# Substitutions in a minibinder against a Methanosarcinales phosphoesterase

Target phosphoesterase sequence: MKTVIAIADTHVEDEPIRSVLPRGLIDLIEESDLLVHAGSFTSVRAYEEFAEIGELVAVSGAEDCVELRERLDDNIILNVEGLSVGVVHSGRYVSDAMSMGYLASEMGVDLLIHGYLHRPRMDRGDITTICPGSPTNPRMSIPSAMQISIDGEDFDLRLIVCSGRICEYINAFPTL

Starting sequence of the 64-residue minibinder: MKYEIKKNVNGKLVKPKENSEEWKKAVEVAEEVKEEIKSMSPGSDMLVIKGDDLFEVRVLKDGE

This is the structural model for those sequences.
Amino acid sequence: MKTVIAIADTHVEDEPIRSVLPRGLIDLIEESDLLVHAGSFTSVRAYEEFAEIGELVAVSGAEDCVELRERLDDNIILNVEGLSVGVVHSGRYVSDAMSMGYLASEMGVDLLIHGYLHRPRMDRGDITTICPGSPTNPRMSIPSAMQISIDGEDFDLRLIVCSGRICEYINAFPTL
Amino acid sequence: MKYEIKKNVNGKLVKPKENSEEWKKAVEVAEEVKEEIKSMSPGSDMLVIKGDDLFEVRVLKDGE
């Protein structure tokens, strides 16, 4: 089993990430096997600091500085324990969940992680697409991230919400 | 399309009583995100804050 922490849209420029991230989230990242950042860091320093606390896989977002947009791909496909995982920052119509599902299908992935919304969403179409929200810059939401537990071709998603330093799993998704 | 809205109360999702203050906020949340809801697959969900309250919007499956 592999544990993935997904984050996006951190929008950190001048401050150390340890000073702005919830400490409970830093602990979860350090305990995880993989950190996925779906873009908009936004500085090179922030990117490098995320790479220090986790095994970072990242794409660039539109609000990333020029250097990051040149260094990072705008999409990635990775394999985790037999699961094909796509990562993008946005799609043509990111607020339209069906459009993101079509993008996931075009990429040929089992799961798509994206950013841009600054709030968490899970769409359970033919291919699951998720946005973890933002741990530092939420919009119409609270600070959040997602944990993905991958075991072979199966996965389980848990929403992480943070208040100040403390993070907790919310049971919203298991009530389906 | 059918959906339901629940309020997060200390990590537990609770359906607001009809015509309560919580219910009125839930109706406002649904209206604010109604176009996004239409694009979502049955069984999908998202979280939205209105004021100090955290809501889950869940798209129901056929037959729920």

The target site centred on a strand, Arg121 to Asp123, and its flanking loops, bordered by the segments Ser95 to Met98, Met140 to Ile142 and Glu168 to Pro174. In the starting design, binder strand 3 paired with the target strand through backbone hydrogen bonds, while binder helix 1 lay against target Arg119, Arg121 and Asp96 to Met98.

All structures and changes in binding were computed, not measured. Each candidate was built on, and compared with, the best design so far, called the reference.

## 1. Candidate I49K

With I49K, affinity for the target was predicted to increase greatly. On binder strand 3, both Ile49 and Lys49 formed a backbone hydrogen bond with target Met140 and packed against Met140, Ser141 and Ile142. These unchanged contacts did not explain the gain, although lysine can pack with its hydrocarbon stem while leaving its charge in water. The candidate became the reference.

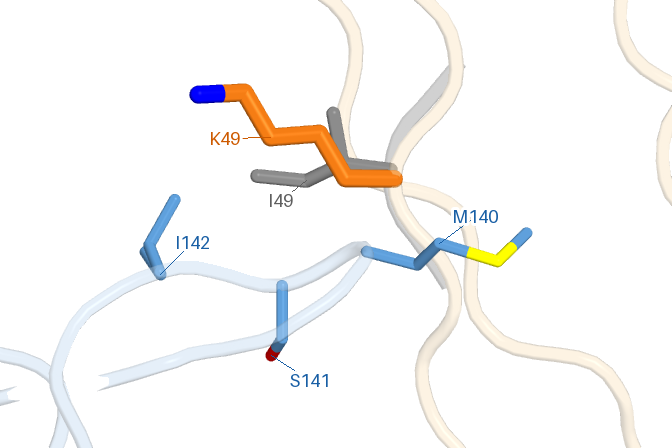
I49K beside target Met140, Ser141 and Ile142, with the old side chain gray, the new one orange and target residues blue. In every panel, a dashed line is a polar contact in that particular model; some don't hold up in repeat predictions, and the text doesn't count them.

## 2. Candidate G43S

The G43S candidate showed poorer predicted binding. At the start of binder strand 3, Ser43 kept the backbone hydrogen bond that Gly43 had made to target Arg124. The contacts gave no reason for the loss; glycine may have allowed a backbone shape less accessible to serine.

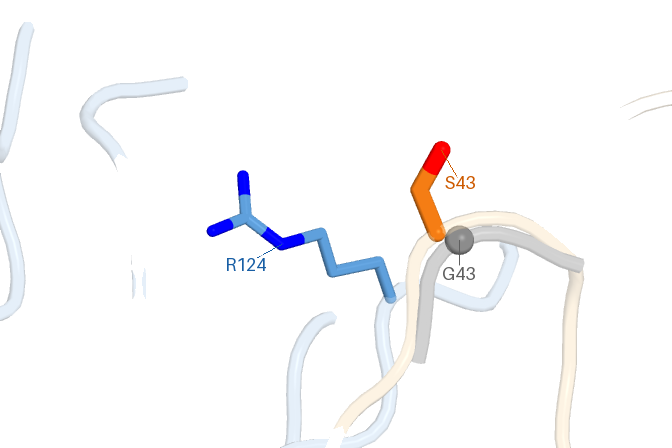
G43S beside target Arg124.

## 3. Candidate E36Y/L47E

Predicted affinity for E36Y/L47E was severely compromised. In the reference, binder Glu36 on helix 1 formed salt bridges with target Arg119 and Arg121, and binder Leu47 on strand 3 packed against target Pro120, Leu159 and Phe173. The candidate could not be placed reliably. Removing the salt bridges or putting a charge on a nonpolar surface could each have been responsible.

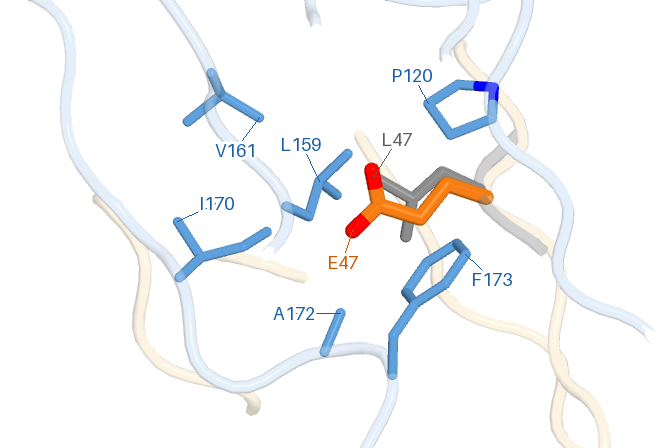
L47E overlaid on the reference pose, near target Pro120, Leu159 and Phe173.

## 4. Candidate V33I/E36L

When V33I/E36L was assessed, its computed binding was far weaker than that of the reference. No dependable pose emerged. Binder Val33, on helix 1, had made no consistent target contact, whereas Glu36 had paired with both arginines. Loss of that carboxylate was the likelier cause, though the substitutions were not separated.

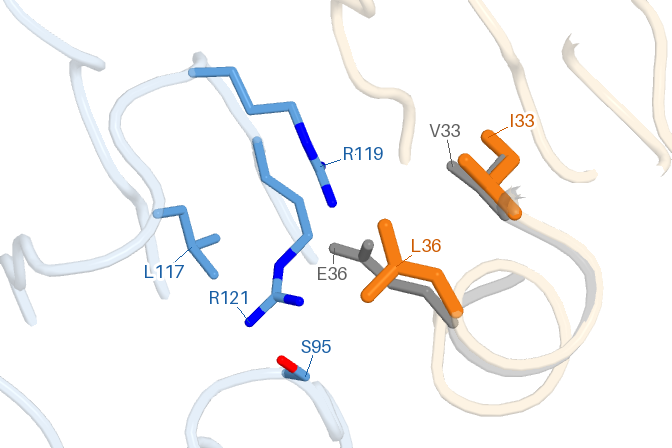
V33I/E36L overlaid on the reference pose, near target Leu117, Arg119 and Arg121.

## 5. Candidate E36K

The E36K candidate lost much of its predicted affinity. The binder adopted a different pose, in which Lys36 hydrogen-bonded to target Ser84 and the salt bridges to Arg119 and Arg121 were gone. Those arginines probably repelled lysine, consistent with a need for negative charge at binder position 36.

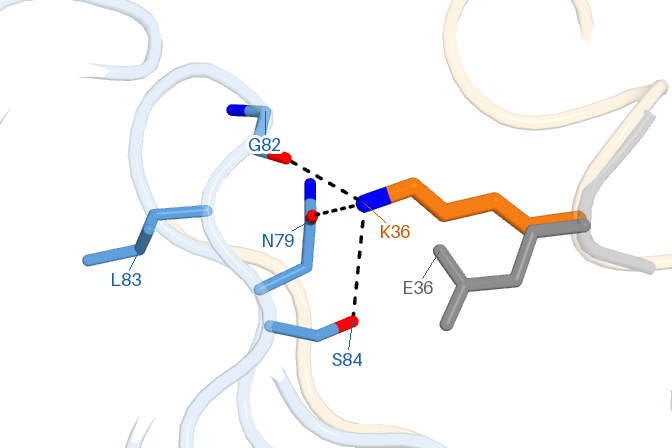
E36K near target Asn79, Leu83 and Ser84, with the old binder laid onto the new pose.

## 6. Candidate L54E

L54E made modelled binding much weaker. Leu54, on binder strand 4, had rested against target Ile142, and with glutamate there the binder had no well-defined placement. A carboxylate is costly to strip of water and probably could not replace this hydrophobic contact.

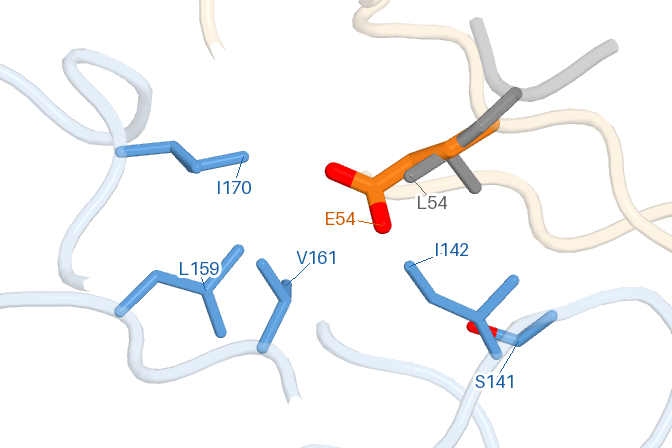
L54E overlaid on the reference pose, near target Ile142, Leu159 and Val161.

## 7. Candidate K49F

With K49F, affinity was predicted to fall sharply. Binder Phe49 retained the backbone bond to target Met140 and the packing against Met140, Ser141 and Ile142, so the contacts left the result unexplained. Lysine had now outperformed two hydrophobic residues, suggesting that charge or flexibility mattered here.

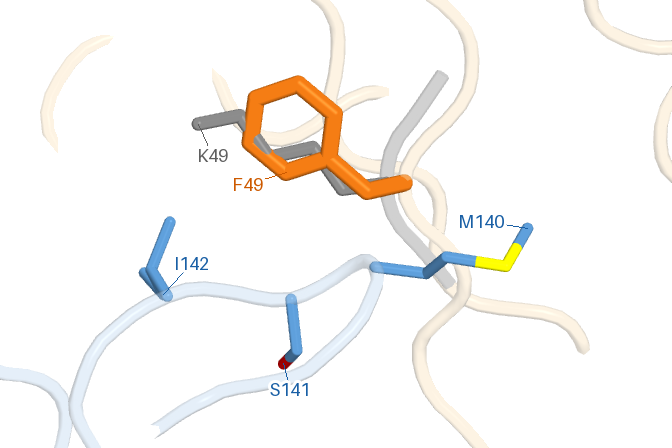
K49F beside target Met140, Ser141 and Ile142.

## 8. Candidate D45V/E56F

The D45V/E56F candidate showed better predicted binding. On binder strand 3, Val45 kept the backbone bond to target Met122 and the contact with Phe173. On strand 4, Glu56 had packed only against target Ala172, while Phe56 also reached Leu159 and Ile170. Elsewhere, binder Arg58 gained target Pro174, binder Leu47 exchanged target Leu159 for Ser141, and binder Met46 lost its packing against target Arg121.

Replacing acidic residues with hydrophobic ones plausibly suited this nonpolar surface, although neither substitution could be credited alone. Both were carried forward.

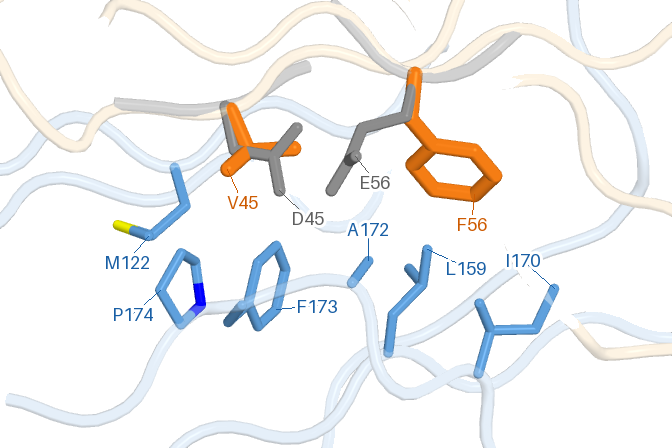
D45V/E56F beside target Met122, Leu159, Ile170, Ala172 and Phe173.

## 9. Candidate L47F/K49F

Computed affinity for L47F/K49F was greatly reduced. Binder Leu47 and Lys49 had tied strand 3 to the backbone of target Pro120 and Met140, but the candidate yielded no trustworthy pose. K49F had already been harmful alone, so the effect of Phe47 remained unclear.

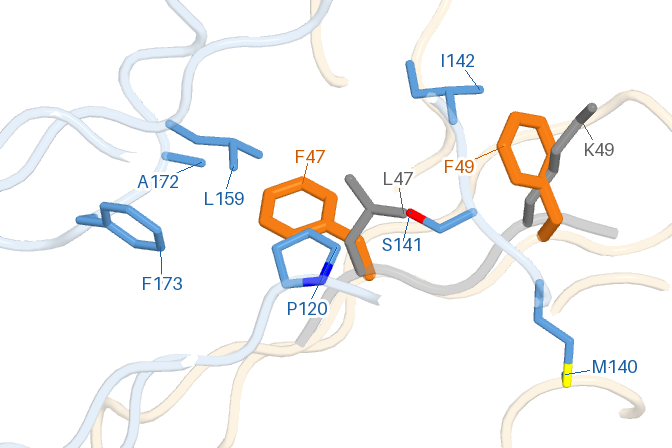
L47F/K49F near target Pro120, Met140, Ser141 and Ile142.

## 10. Candidate V27E/K49I

For V27E/K49I, predicted binding was far weaker than that of the reference. Binder position 27, on helix 1, made no lasting target contact with either side chain. Binder Ile49 kept its contacts with target Met140 and Ser141 but lost Ile142. The result agreed with the earlier preference for lysine, although Glu27 may also have disturbed the binder's fold.

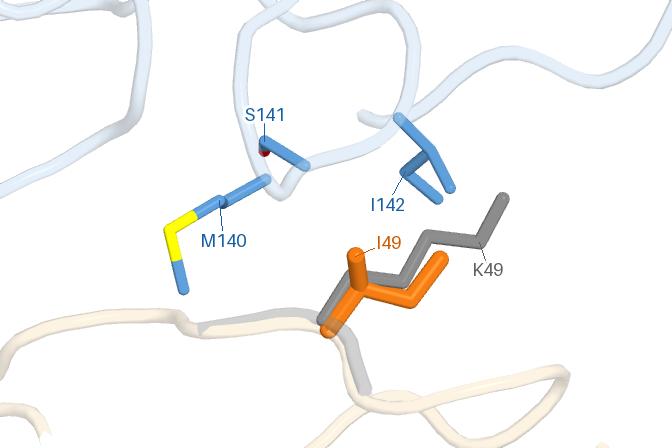
K49I beside target Met140, Ser141 and Ile142.

## 11. Candidate S39D/P42A

The S39D/P42A candidate suffered a large loss of predicted affinity. Ser39, on binder helix 1, had packed against target Asp96 and hydrogen-bonded to the backbone of Ala97. Asp39 lost that bond and brought a like charge close to Asp96, though its backbone bond to target Met98 survived. Binder loop position 42 only grazed target Arg124 before and after, making Asp39 the more likely, but unproven, cause.

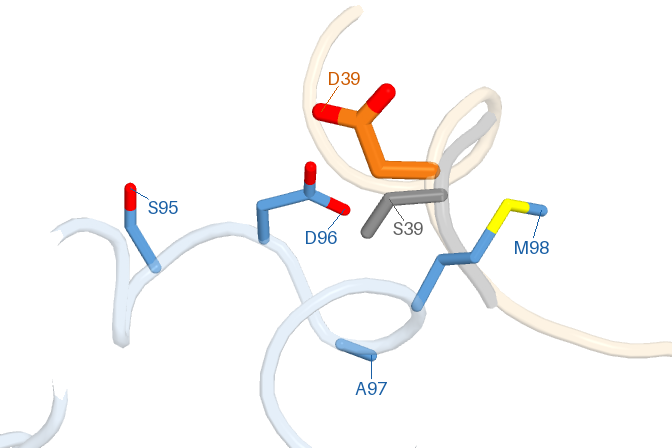
S39D beside target Ser95, Asp96, Ala97 and Met98.

## 12. Candidate L13K/M46R

L13K/M46R made computed binding far weaker. Leu13, on binder strand 2, had packed against target Ile170 and Ala172, while Met46 on strand 3 lightly brushed target Arg119 to Arg121. No reliable pose was obtained. Lys13 may have spoiled a hydrophobic contact, and Arg46 may have been repelled by the target arginines.

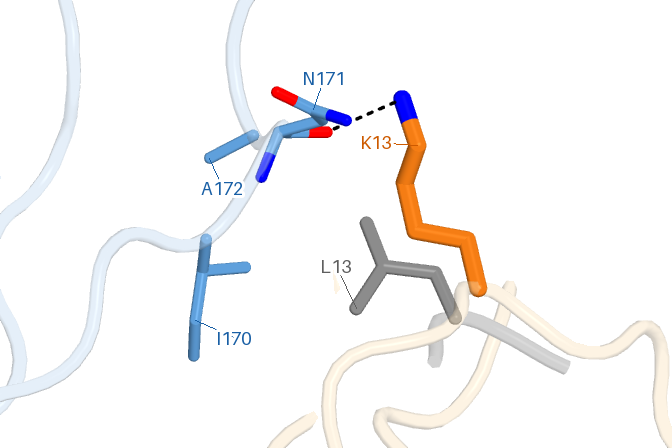
L13K near target Ile170, Asn171 and Ala172.

## 13. Candidate L13Y/R58V

With L13Y/R58V, affinity was predicted to decrease. Binder Tyr13 kept target Ile170 but lost Ala172, and Val58 on strand 4 met target Pro174 as arginine had. Binder Ser41 also lost a hydrogen bond to target Asp123, and binder Leu47 its packing against target Ser141. Tyrosine may have fitted less well than leucine, but its effect was not isolated.

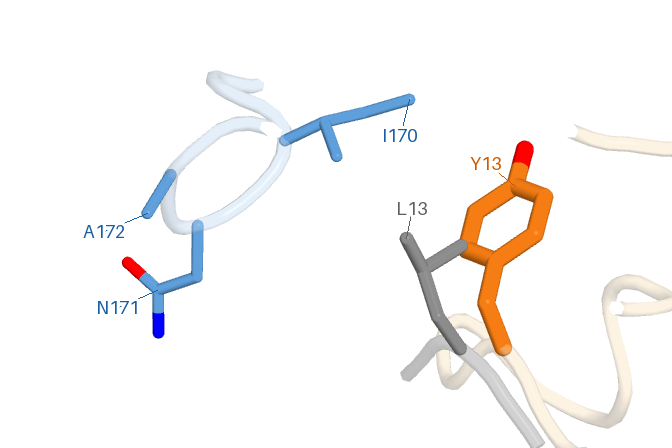
L13Y beside target Ile170, Asn171 and Ala172.

## 14. Candidate S44E/L47F

The S44E/L47F candidate showed much poorer modelled binding. Ser44, on binder strand 3, had hydrogen-bonded to target Asp123 and the backbone of Arg124. Glu44 replaced those bonds with a salt bridge to target Arg121, while approaching the like charge of Asp123.

The pose shifted. Binder Phe47 spread over target Met122, Leu159, Ile170 and Ala172, and binder Asn8 reached target Glu168 and Ile170, but binder Ser39 lost its hold on target Asp96 to Met98. The new contacts apparently did not compensate for the disrupted hydrogen bonds.

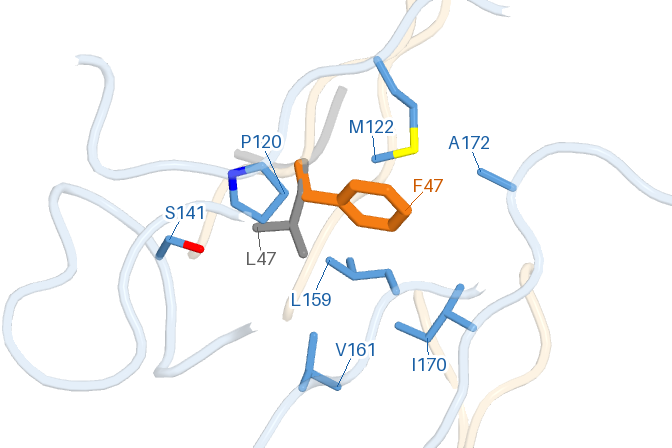
L47F beside target Pro120, Met122, Leu159, Ile170 and Ala172.

## 15. Candidate L47E

Expected affinity for L47E was heavily compromised. Binder Glu47 kept the backbone bond and packing with target Pro120, and hydrogen-bonded to Ser141 where leucine had packed. That bond probably could not repay the cost of burying a charge in largely nonpolar surroundings.

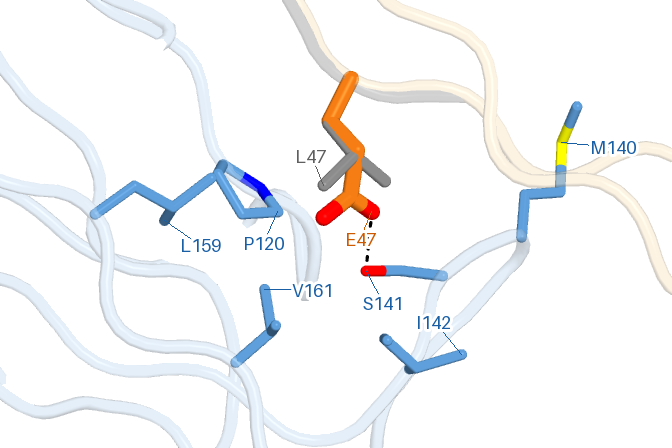
L47E beside target Pro120, Ser141, Ile142 and Leu159.

## 16. Candidate L13W/E36K

When L13W/E36K was assessed, predicted binding fell far below that of the reference. Binder Leu13 had contacted target Ile170 and Ala172, and binder Glu36 the two arginines; the candidate's position was uncertain. The charge reversal, already damaging alone, could have accounted for the loss, leaving tryptophan's effect unknown.

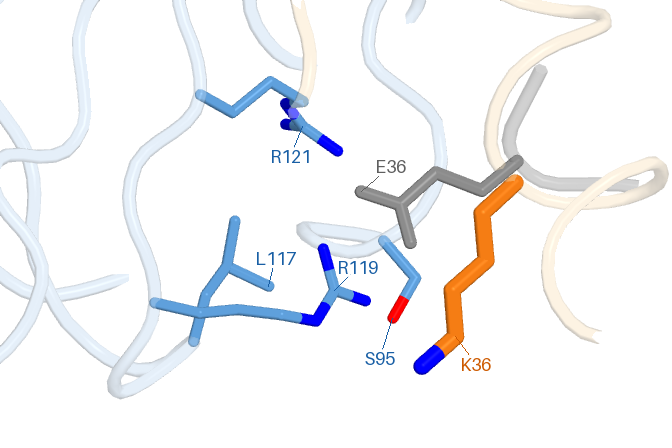
E36K overlaid on the reference pose, near target Leu117, Arg119 and Arg121.

## 17. Candidate S44P

The S44P candidate lost a great deal of computed affinity. Binder Pro44 gave up serine's hydrogen bonds to target Asp123 and Arg124 and lay against Phe173 and Leu176 instead. Binder Met40 gained target Ala97, but binder Leu47 lost its backbone bond to target Pro120. Proline restricts the backbone and lacks an amide hydrogen, so it probably distorted the strand pairing.

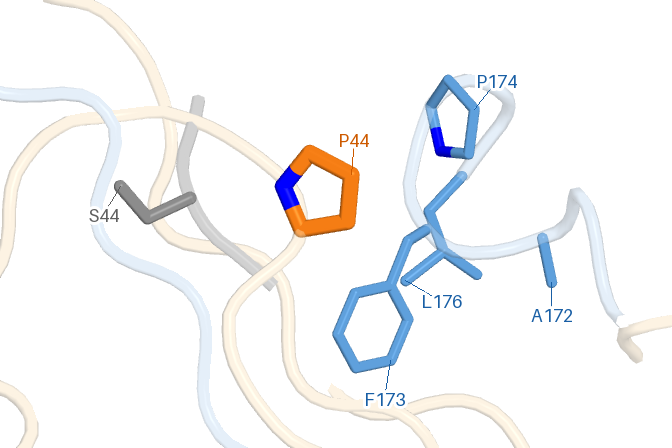
S44P near target Phe173 and Leu176, with the old binder laid onto the new pose.

## 18. Candidate N8L/L54I

N8L/L54I made predicted binding stronger. On binder strand 1, Leu8 packed against target Ile170, which Asn8 had scarcely reached, while binder Ile54 preserved the contact with target Ile142. Binder Met46 regained target Arg121, although binder Lys49 lost target Ile142 and binder Phe56 lost target Ile170. Leucine's cover of Ile170 may have helped, as may isoleucine's preference for strands. The two were not separated, and both were carried forward.

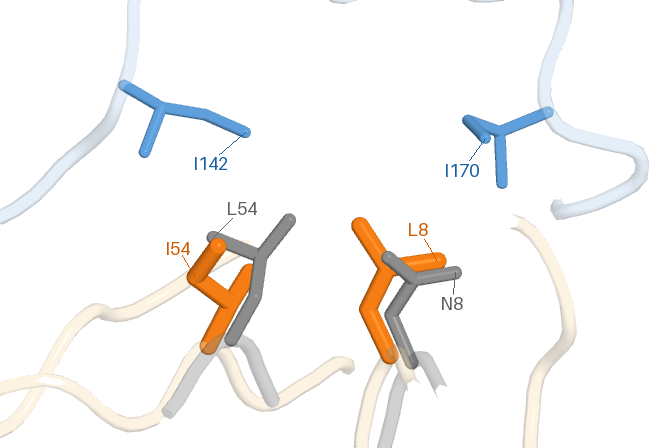
N8L/L54I beside target Ile170 and Ile142.

## 19. Candidate L47R

With L47R, affinity was predicted to drop steeply. Binder Leu47 had nestled against target Pro120, Ser141 and Ile142, and arginine left no credible pose. Charges of both signs had now fared badly here, as had both candidates containing Phe47, suggesting a space suited to a medium-sized aliphatic side chain.

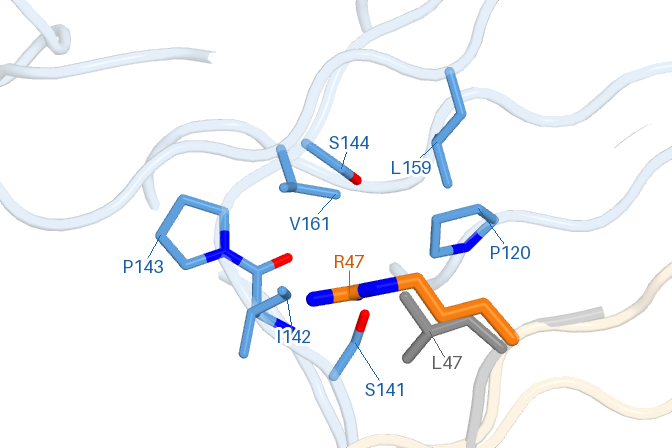
L47R overlaid on the reference pose, near target Pro120, Ser141 and Ile142.

## Final design and target preferences

The best design was candidate 18, which carried N8L/D45V/I49K/L54I/E56F. It was predicted to bind far better than the starting design, and its interface was modelled with confidence.

Final sequence: MKYEIKKLVNGKLVKPKENSEEWKKAVEVAEEVKEEIKSMSPGSVMLVKKGDDIFFVRVLKDGE

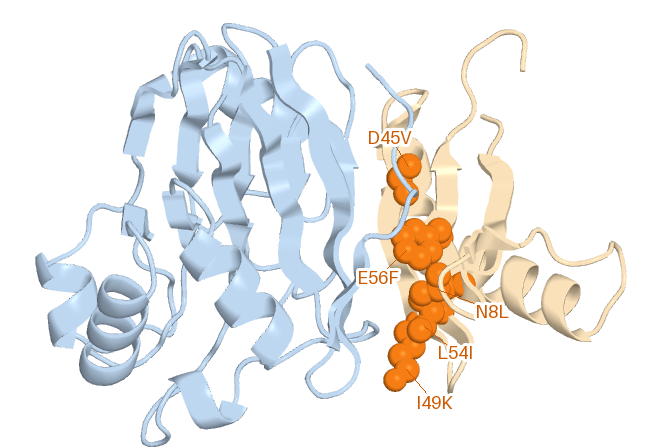
The final complex, with the target pale blue, the binder pale orange and side chains that differ from the start as orange spheres.

The predictions favored an undistorted binder strand 3, with positions 45, 47 and 49 bonded to the backbone of target Met122, Pro120 and Met140. On the polar side of the site, they favored binder Glu36 opposite target Arg119 and Arg121, and small, neutral hydrogen-bonding residues, binder Ser39 and Ser44, beside target Asp96 and Asp123. Binder Ser41 also joined this network but was never varied. Glycine was preferred to serine at position 43, and lysine to isoleucine or phenylalanine at 49, for reasons the contacts did not reveal.

On the nonpolar side, the predictions favored binder Leu47 against target Pro120, an aliphatic residue at 54 against target Ile142, and hydrophobic cover of target Leu159, Ile170, Ala172 and Phe173. Binder Leu8, Leu13, Val45 and Phe56 supplied that cover, though their support came only from paired substitutions. The changes to avoid were loss of the acid at binder position 36, charge at 47, an acid at 54, proline at 44 and, less certainly, acids at 39 or 44 beside the target's aspartates.